# Designing a nanobody against PatD

A phenylalanine sits on a helical face of PatD, a heterocyst frequency control protein from Oscillatoriales, sharing that surface with acidic glutamates and basic arginines. This is our target site, and our binder is a nanobody.

Target sequence: MLTKEFHKAIAQFRQSLEKLQKTMVSDQSDVNQMTEAFGEVQTVFESRIMQLCDSDSQLQLQSYITETHKQMRLLGLDLRFLKASRHSATTRERLASMRDRISILIGYSTVVLDKTID

Starting nanobody: QLQLVESGGGLVQAGGSLRLSCTASGSTFAMGWFRQGPGKEREFVAVILISSGNTYYVDSVKGRFTISRDNAKNTLYLQMNSLKSEDTAVYYCAAKKDVSFDYGYWGKGTRVTVSS

Backbone model:
Amino acid sequence: MLTKEFHKAIAQFRQSLEKLQKTMVSDQSDVNQMTEAFGEVQTVFESRIMQLCDSDSQLQLQSYITETHKQMRLLGLDLRFLKASRHSATTRERLASMRDRISILIGYSTVVLDKTID
Amino acid sequence: QLQLVESGGGLVQAGGSLRLSCTASGSTFAMGWFRQGPGKEREFVAVILISSGNTYYVDSVKGRFTISRDNAKNTLYLQMNSLKSEDTAVYYCAAKKDVSFDYGYWGKGTRVTVSS
Repeated sequence: MLTKEFHKAIAQFRQSLEKLQKTMVSDQSDVNQMTEAFGEVQTVFESRIMQLCDSDSQLQLQSYITETHKQMRLLGLDLRFLKASRHSATTRERLASMRDRISILIGYSTVVLDKTID
Repeated sequence: QLQLVESGGGLVQAGGSLRLSCTASGSTFAMGWFRQGPGKEREFVAVILISSGNTYYVDSVKGRFTISRDNAKNTLYLQMNSLKSEDTAVYYCAAKKDVSFDYGYWGKGTRVTVSS
């Protein structure tokens, strides 16, 4: 079970992921906007979510944090490669992969948040 | 190779203030402060995103600490007010050059001791 503090932190993180997701709606997405939104996602994760591991953390919460951290690193690499892309087809494929990864991250957070309702 | 140099640590009485500085030798995507107290793991304190200027703090320092940056001097600041004994730690400046990496660049640290 999550405390109210943990629930707020995970909800804030999911909200930042949703903001990032909105920057990627079309193939004409602005990479600068994506980069700034991703920076916010990283910072919320570091300042709110990683803080949840300091005490006697629950195994489920630790699994969520570990897997989310892994996906965050992969998403950062995706964005770096997207910024270096020179072909529209490659850019489109990377955007699609990044959208899928963001959806996975939102799903992780949603599952954990649903468990804290009661 | 990005280098980070901290300064401004020292001994201060509880309730007092200190300002830490960190000068970066090159451009950064994000800069922040971390701290490690005696017998504790390193913890996040504050960060600023360079492009937007957005700031984030650990809850224990909100309202007391202010992170800021002078872009012209490439210098990060941490204004620490209303210091408490639990703020005693080595404070590290850290930076990211790119979204694809964790904080990969760290200063040597500057010691802050808050006496009661």

All structures and outcomes here come from computer predictions, not measurements, and real binding may differ. Residues are numbered sequentially along each chain, not by an antibody scheme.

That phenylalanine is PatD's Phe38, and it faces the nanobody's third binding loop, CDR3. CDR1 lies by the target's Thr35 and Gly39, and CDR2 by its Glu36 and Glu40. Each round changes the best nanobody so far, the current lead.

## Round 1: L49R, S52R and Y56L

Are L49R, S52R and Y56L worth making together?

Prediction: Probably not; binding is expected to fall sharply.

In and around CDR2, Leu49 and Ser52 touch PatD's Glu36, while Tyr56 rests on its Glu40 and Thr43. Arginines might seem suited to this acidic patch, but the variant has no reliable docked position, and no single change can be blamed.

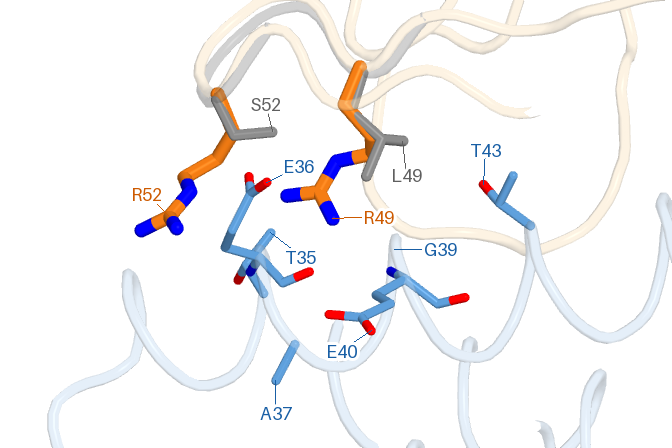
L49R and S52R overlaid on the earlier pose near PatD's Glu36 and Glu40, with old side chains gray, new ones orange and target residues blue. Dashes in these pictures mark polar contacts in a single prediction; a bond that most other predictions lack is treated as absent in the text.

## Round 2: V99F

Does the V99F variant bind more or less avidly than the current lead?

Prediction: Far less avidly.

CDR3's Val99 nestles against PatD's Phe38 and Leu79, with a backbone hydrogen bond to its Gln42. With phenylalanine, no convincing complex emerges. Perhaps the loop, as it currently sits, cannot accommodate a ring.

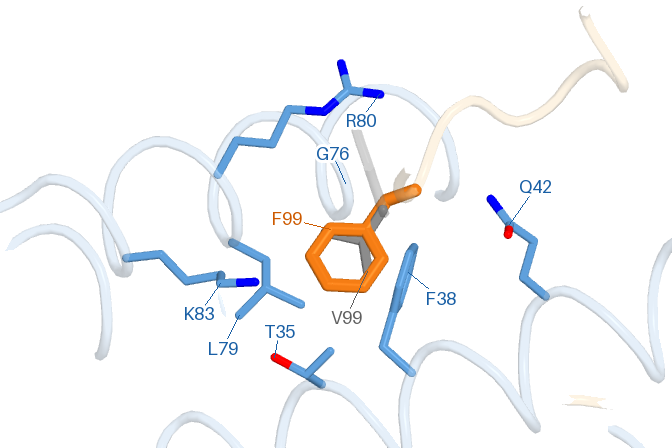
V99F beside PatD's Phe38, Gln42 and Leu79.

## Round 3: N54D

Is N54D expected to increase affinity?

Prediction: No, a decrease is expected.

Asn54 in CDR2 only grazes PatD's Glu36, and the aspartate variant cannot be placed reliably. Repulsion from the target's nearby glutamates is a plausible cause.

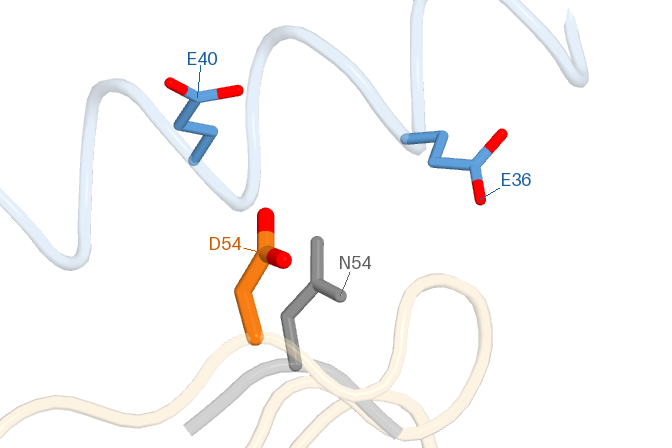
N54D near PatD's Glu36 and Glu40.

## Round 4: V99P

True or false: the V99P variant binds less tightly than the current lead.

Prediction: False; it should bind much more tightly, and it becomes the current lead.

Proline keeps valine's contact with PatD's Phe38, trading Leu79 and the Gln42 hydrogen bond for Thr35 and Gly39. Some packing is lost elsewhere, but Tyr56 gains a hydrogen bond to the target's Glu40, and Asp98 a salt bridge to its Lys83. Proline's rigid ring may hold CDR3 in a useful shape.

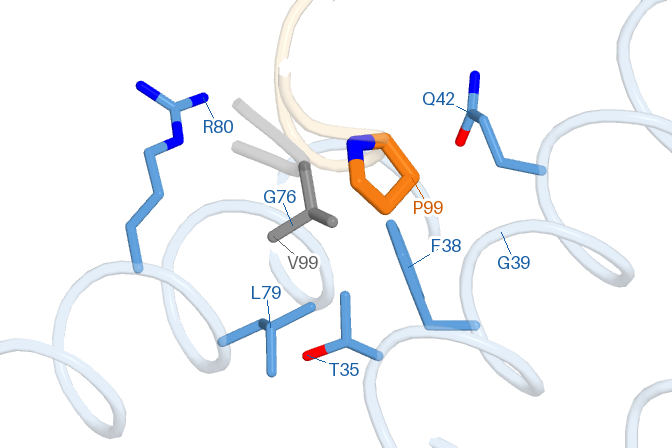
V99P beside PatD's Thr35, Phe38 and Gly39.

## Round 5: S100H

Could S100H weaken the interaction?

Prediction: Yes, it likely weakens it greatly.

Ser100 in CDR3 lies against PatD's Gly76 and Arg80, with a backbone hydrogen bond to the latter. Histidine leaves the binding arrangement uncertain, possibly because it is too bulky so close to the helix.

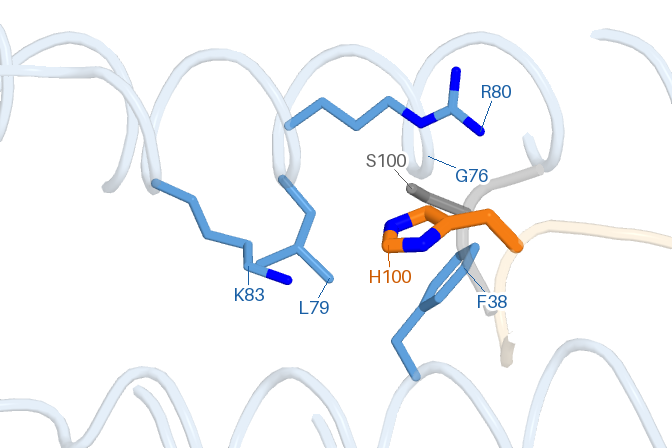
S100H near PatD's Gly76 and Arg80.

## Round 6: F101W

Is F101W worth making?

Prediction: Probably not; a large drop in binding is expected.

Either ring at this CDR3 position leans on PatD's Arg80. The larger tryptophan finds no new partner, and neighboring Ser100 loses touch with the target's Gly76. These small differences hardly explain the size of the drop.

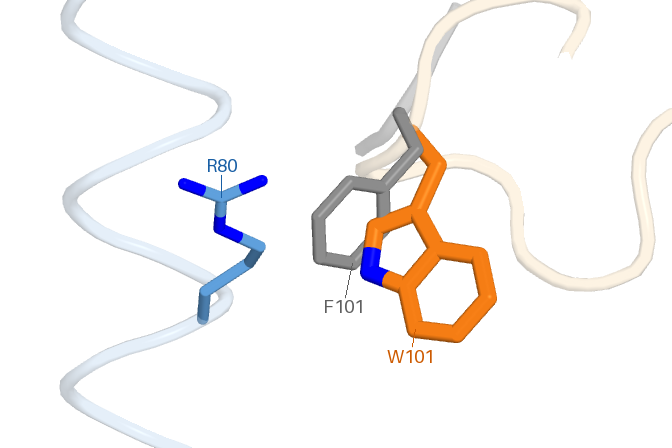
F101W beside PatD's Arg80.

## Round 7: S51R, D98G and P99V

With S51R, D98G and P99V, is binding more or less avid?

Prediction: Much less avid.

Arg51, like serine, only brushes PatD's Glu36. Gly98 gives up the salt bridge to the target's Lys83, and Val99 holds its Phe38 but not Thr35 or Gly39. Removing proline while adding glycine may loosen CDR3, though the effects cannot be separated.

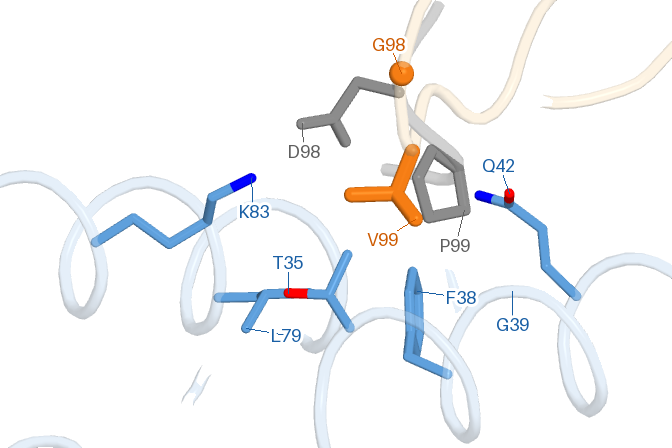
P99V and D98G near PatD's Phe38 and Lys83.

## Round 8: L49V

Should L49V raise affinity?

Prediction: No, it should lower it.

Both side chains, at the start of CDR2, touch PatD's Thr43. Ser52 and Asn54 gain hydrogen bonds to the target's Glu40, but CDR3 loses contact with its Phe38 and Gly76. The shorter side chain may help one loop settle at another's expense.

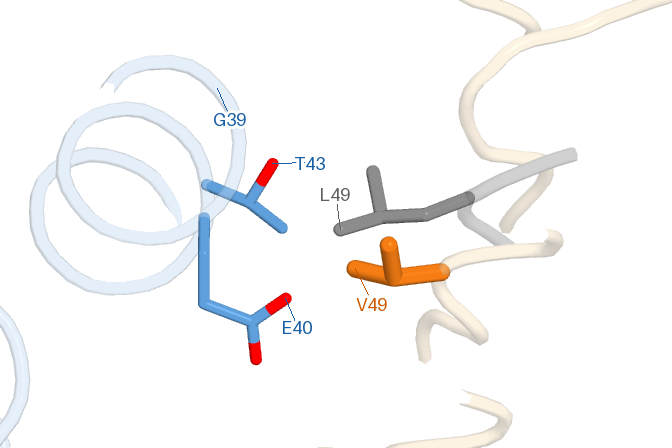
L49V beside PatD's Glu40 and Thr43.

## Round 9: A30V, L49V and F101W

True or false: combining A30V, L49V and F101W loosens binding.

Prediction: False; tighter binding is expected, and all three changes carry forward.

Where Phe101 touched PatD's Arg80, Trp101 lies across Gln42, Phe45, Glu46, Met72 and Arg73, a partly hydrophobic patch suited to a broad ring. Val49 adds the target's Glu40 to Thr43, and CDR1's Val30 skims Thr43 where alanine had no stable partner. Asp98's salt bridge is lost.

L49V and F101W each fared worse alone, so the gain seems to depend on the combination. A30V's own contribution is not isolated.

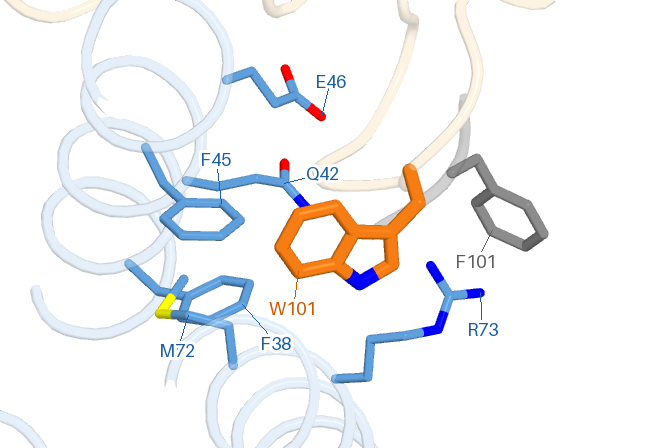
F101W near PatD's Phe45, Met72 and Arg73, with the old binder overlaid on the new pose.

## Round 10: P99F

Could P99F weaken the interaction?

Prediction: Unlikely; it should strengthen it, and the variant becomes the current lead.

Phe99 keeps proline's contacts with PatD's Thr35, Phe38 and Gln42 and extends to Gly76, Leu79, Arg80 and Lys83. Asp98 also gains a salt bridge to the target's Arg80. Phenylalanine here fared badly in round 2, so the intervening changes may let its ring reach this surface.

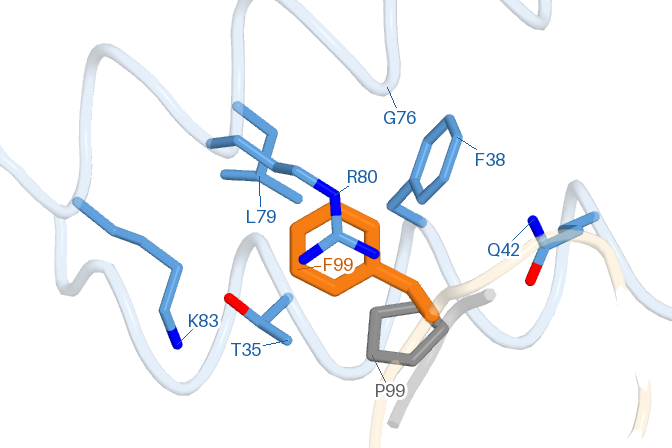
P99F among PatD's Phe38, Leu79, Arg80 and Lys83.

## Round 11: W101Y

Is W101Y worthwhile?

Prediction: Probably not; binding is expected to fall.

Tyrosine hydrogen-bonds to the backbone of PatD's Met72 and Arg73 but loses Phe45 and Glu46. Ser100 also loses its backbone hydrogen bond to the target's Gln42. The new polar contacts apparently cannot replace tryptophan's wider coverage.

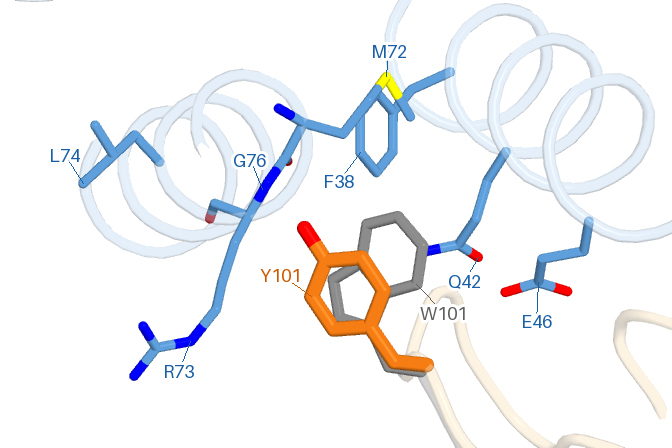
W101Y beside PatD's Gln42, Met72 and Arg73.

## Round 12: S51R, F99P and S100G

Do S51R, F99P and S100G make binding more or less avid?

Prediction: Less avid.

Arg51 adds a salt bridge to PatD's Glu36, and Gly100 preserves the backbone bond to its Gln42. Pro99, however, cannot reach the target's Gly76 to Lys83 stretch, and Asp98's salt bridge disappears. That fits round 10, although the other changes may contribute.

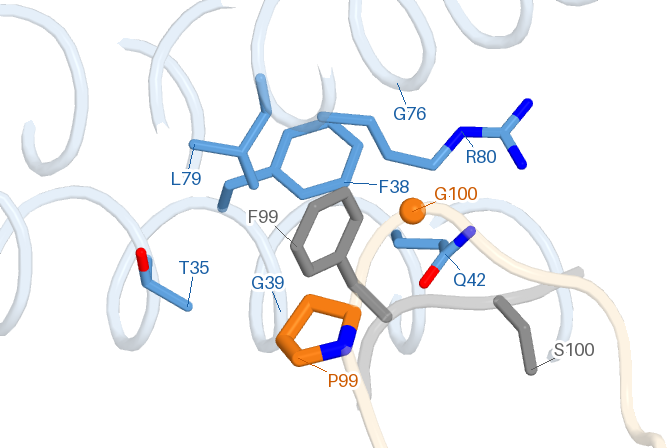
F99P and S100G near PatD's Phe38, Gln42 and Leu79.

## Round 13: V30I

Is V30I expected to improve affinity?

Prediction: No, a large decrease is expected.

Val30 scarcely reaches PatD's Thr43, whereas isoleucine presses on Gly39. Lys96 gains a hydrogen bond to the target's Gln42, while Val49 loses its Glu40 contact. The extra bulk may nudge the loops out of place, but the contacts offer no clear explanation.

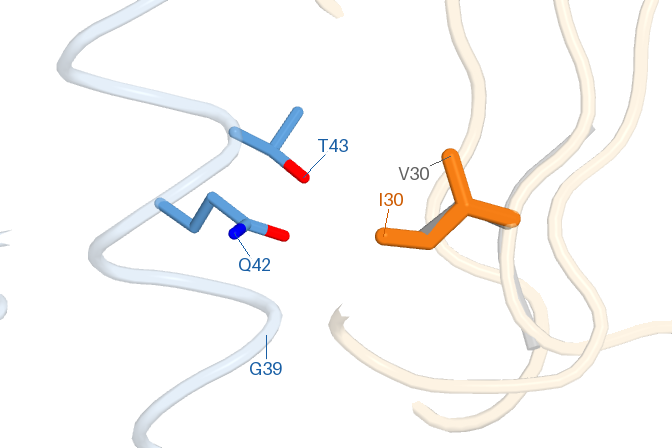
V30I near PatD's Gly39 and Thr43.

## Round 14: F29H, Y56D and F99D

True or false: F29H, Y56D and F99D together reduce binding.

Prediction: True, and by a wide margin.

The nanobody shifts. CDR1's His29 leaves PatD's Thr35 and Gly39, Asp56 exchanges a hydrogen bond to the target's Glu40 for a salt bridge to its Arg48, and Asp99 abandons the Phe38 patch for PatD's Arg73. Losing so much aromatic packing probably outweighs the new charge pairing.

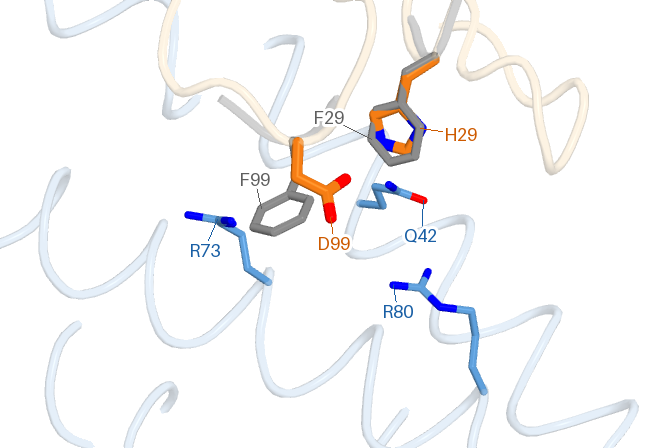
F99D and F29H near PatD's Gln42, Arg73 and Arg80, with the old binder overlaid on the new pose.

## Round 15: V49L, S51R and F99V

Could V49L, S51R and F99V weaken the interaction?

Prediction: Yes, probably by a lot.

Leu49 touches PatD's Gly39 instead of Thr43, and Arg51 meets its Glu36 without a salt bridge. Val99 packs only against the target's Phe38 and Leu79. Ser52 and Asn54 also lose contacts with PatD's Glu40, so both loops may suffer.

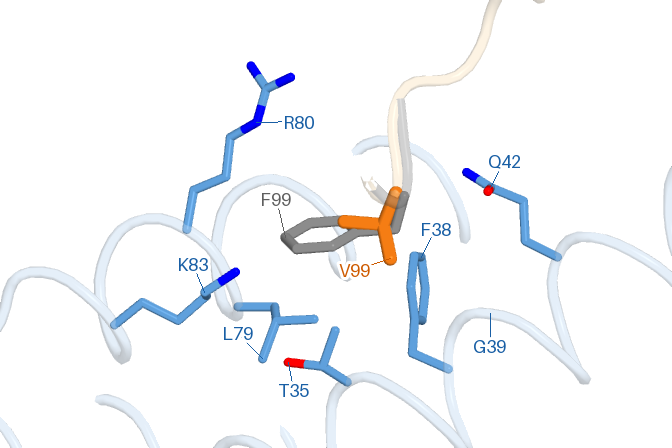
F99V beside PatD's Phe38, Gln42 and Leu79.

## Round 16: F99V

Is F99V worth making alone?

Prediction: Probably not; weaker binding is expected.

Valine retains PatD's Phe38 and Leu79 but loses the ring's wider reach and the backbone bond to Gln42. The decline is smaller than in round 15, suggesting that V49L, S51R or both add to the cost there.

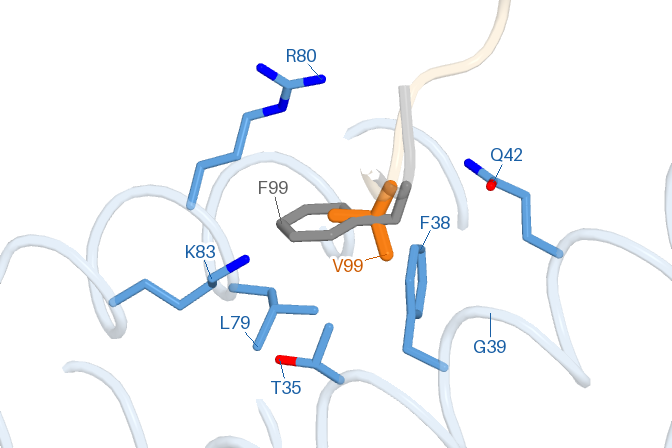
F99V near PatD's Phe38, Leu79 and Arg80.

## Round 17: Y56S

Does the Y56S variant bind more or less avidly?

Prediction: Far less avidly.

Tyr56 hydrogen-bonds to PatD's Glu40 while its ring covers Thr43, Val44 and Ser47. With serine, no dependable pose appears. It keeps a hydroxyl but is presumably too short for either job.

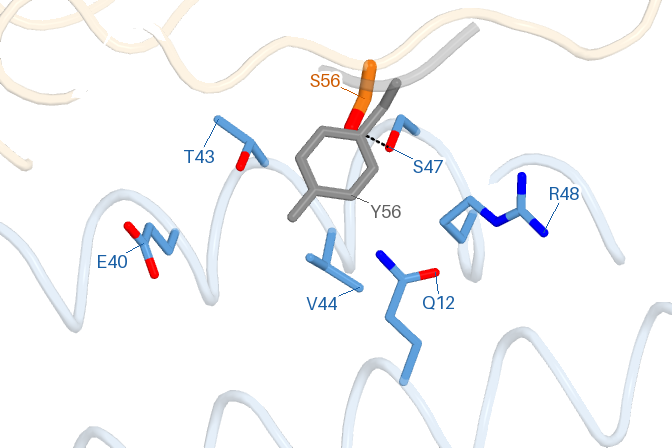
Y56S near PatD's Glu40, Thr43, Val44 and Ser47.

## Round 18: V49H

Should V49H increase affinity?

Prediction: No, a decrease is expected.

Histidine keeps valine's contacts with PatD's Glu40 and Thr43, adding Gly39 and a hydrogen bond to Thr43. However, the nanobody's Val47 loses its own contact with that threonine. The larger, polar ring may disturb neighboring packing.

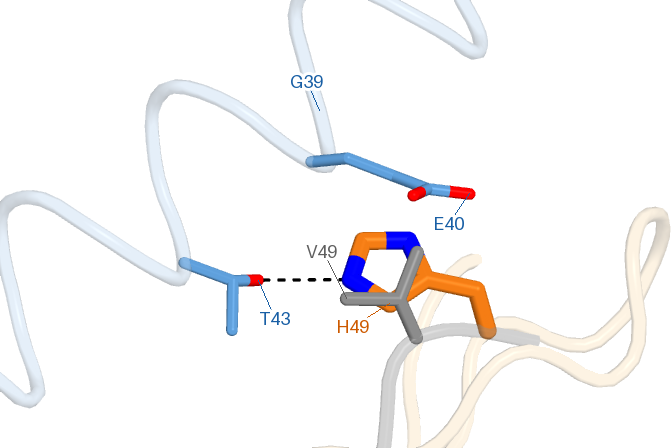
V49H beside PatD's Gly39, Glu40 and Thr43.

## What PatD wants from a binder

The best design comes from round 10. It differs from the start by A30V, L49V, V99F and F101W, and is predicted to bind far better, with a confidently modelled interface.

Final nanobody: QLQLVESGGGLVQAGGSLRLSCTASGSTFVMGWFRQGPGKEREFVAVIVISSGNTYYVDSVKGRFTISRDNAKNTLYLQMNSLKSEDTAVYYCAAKKDFSWDYGYWGKGTRVTVSS

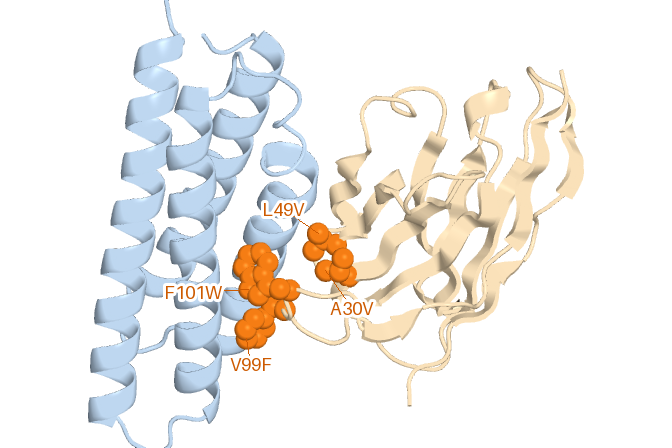
The final complex, with PatD pale blue, the nanobody pale orange and side chains that differ from the start as orange spheres.

The predictions favor large aromatic rings in CDR3: Phe99 against PatD's Phe38 and Leu79, and Trp101 against its Phe45 and Met72. Both depend on context, faring badly when first tried alone and well alongside compact valines at binder positions 30 and 49. Between the rings, a small Ser100 offers its backbone to the target's Gln42.

Around CDR2, they favor keeping Tyr56 for packing and hydrogen bonding, with neutral Ser52 and Asn54 joining it at PatD's Glu40. The binder's Lys96 and Asp98 supply salt bridges to the target's Glu46 and Arg80.

The predictions disfavor extra bulk at binder positions 30, 49 and 100, negative charge at 54, and shrinking the final rings at 56, 99 and 101. A new hydrogen bond or salt bridge is no guarantee of better predicted binding when it comes at the cost of existing packing.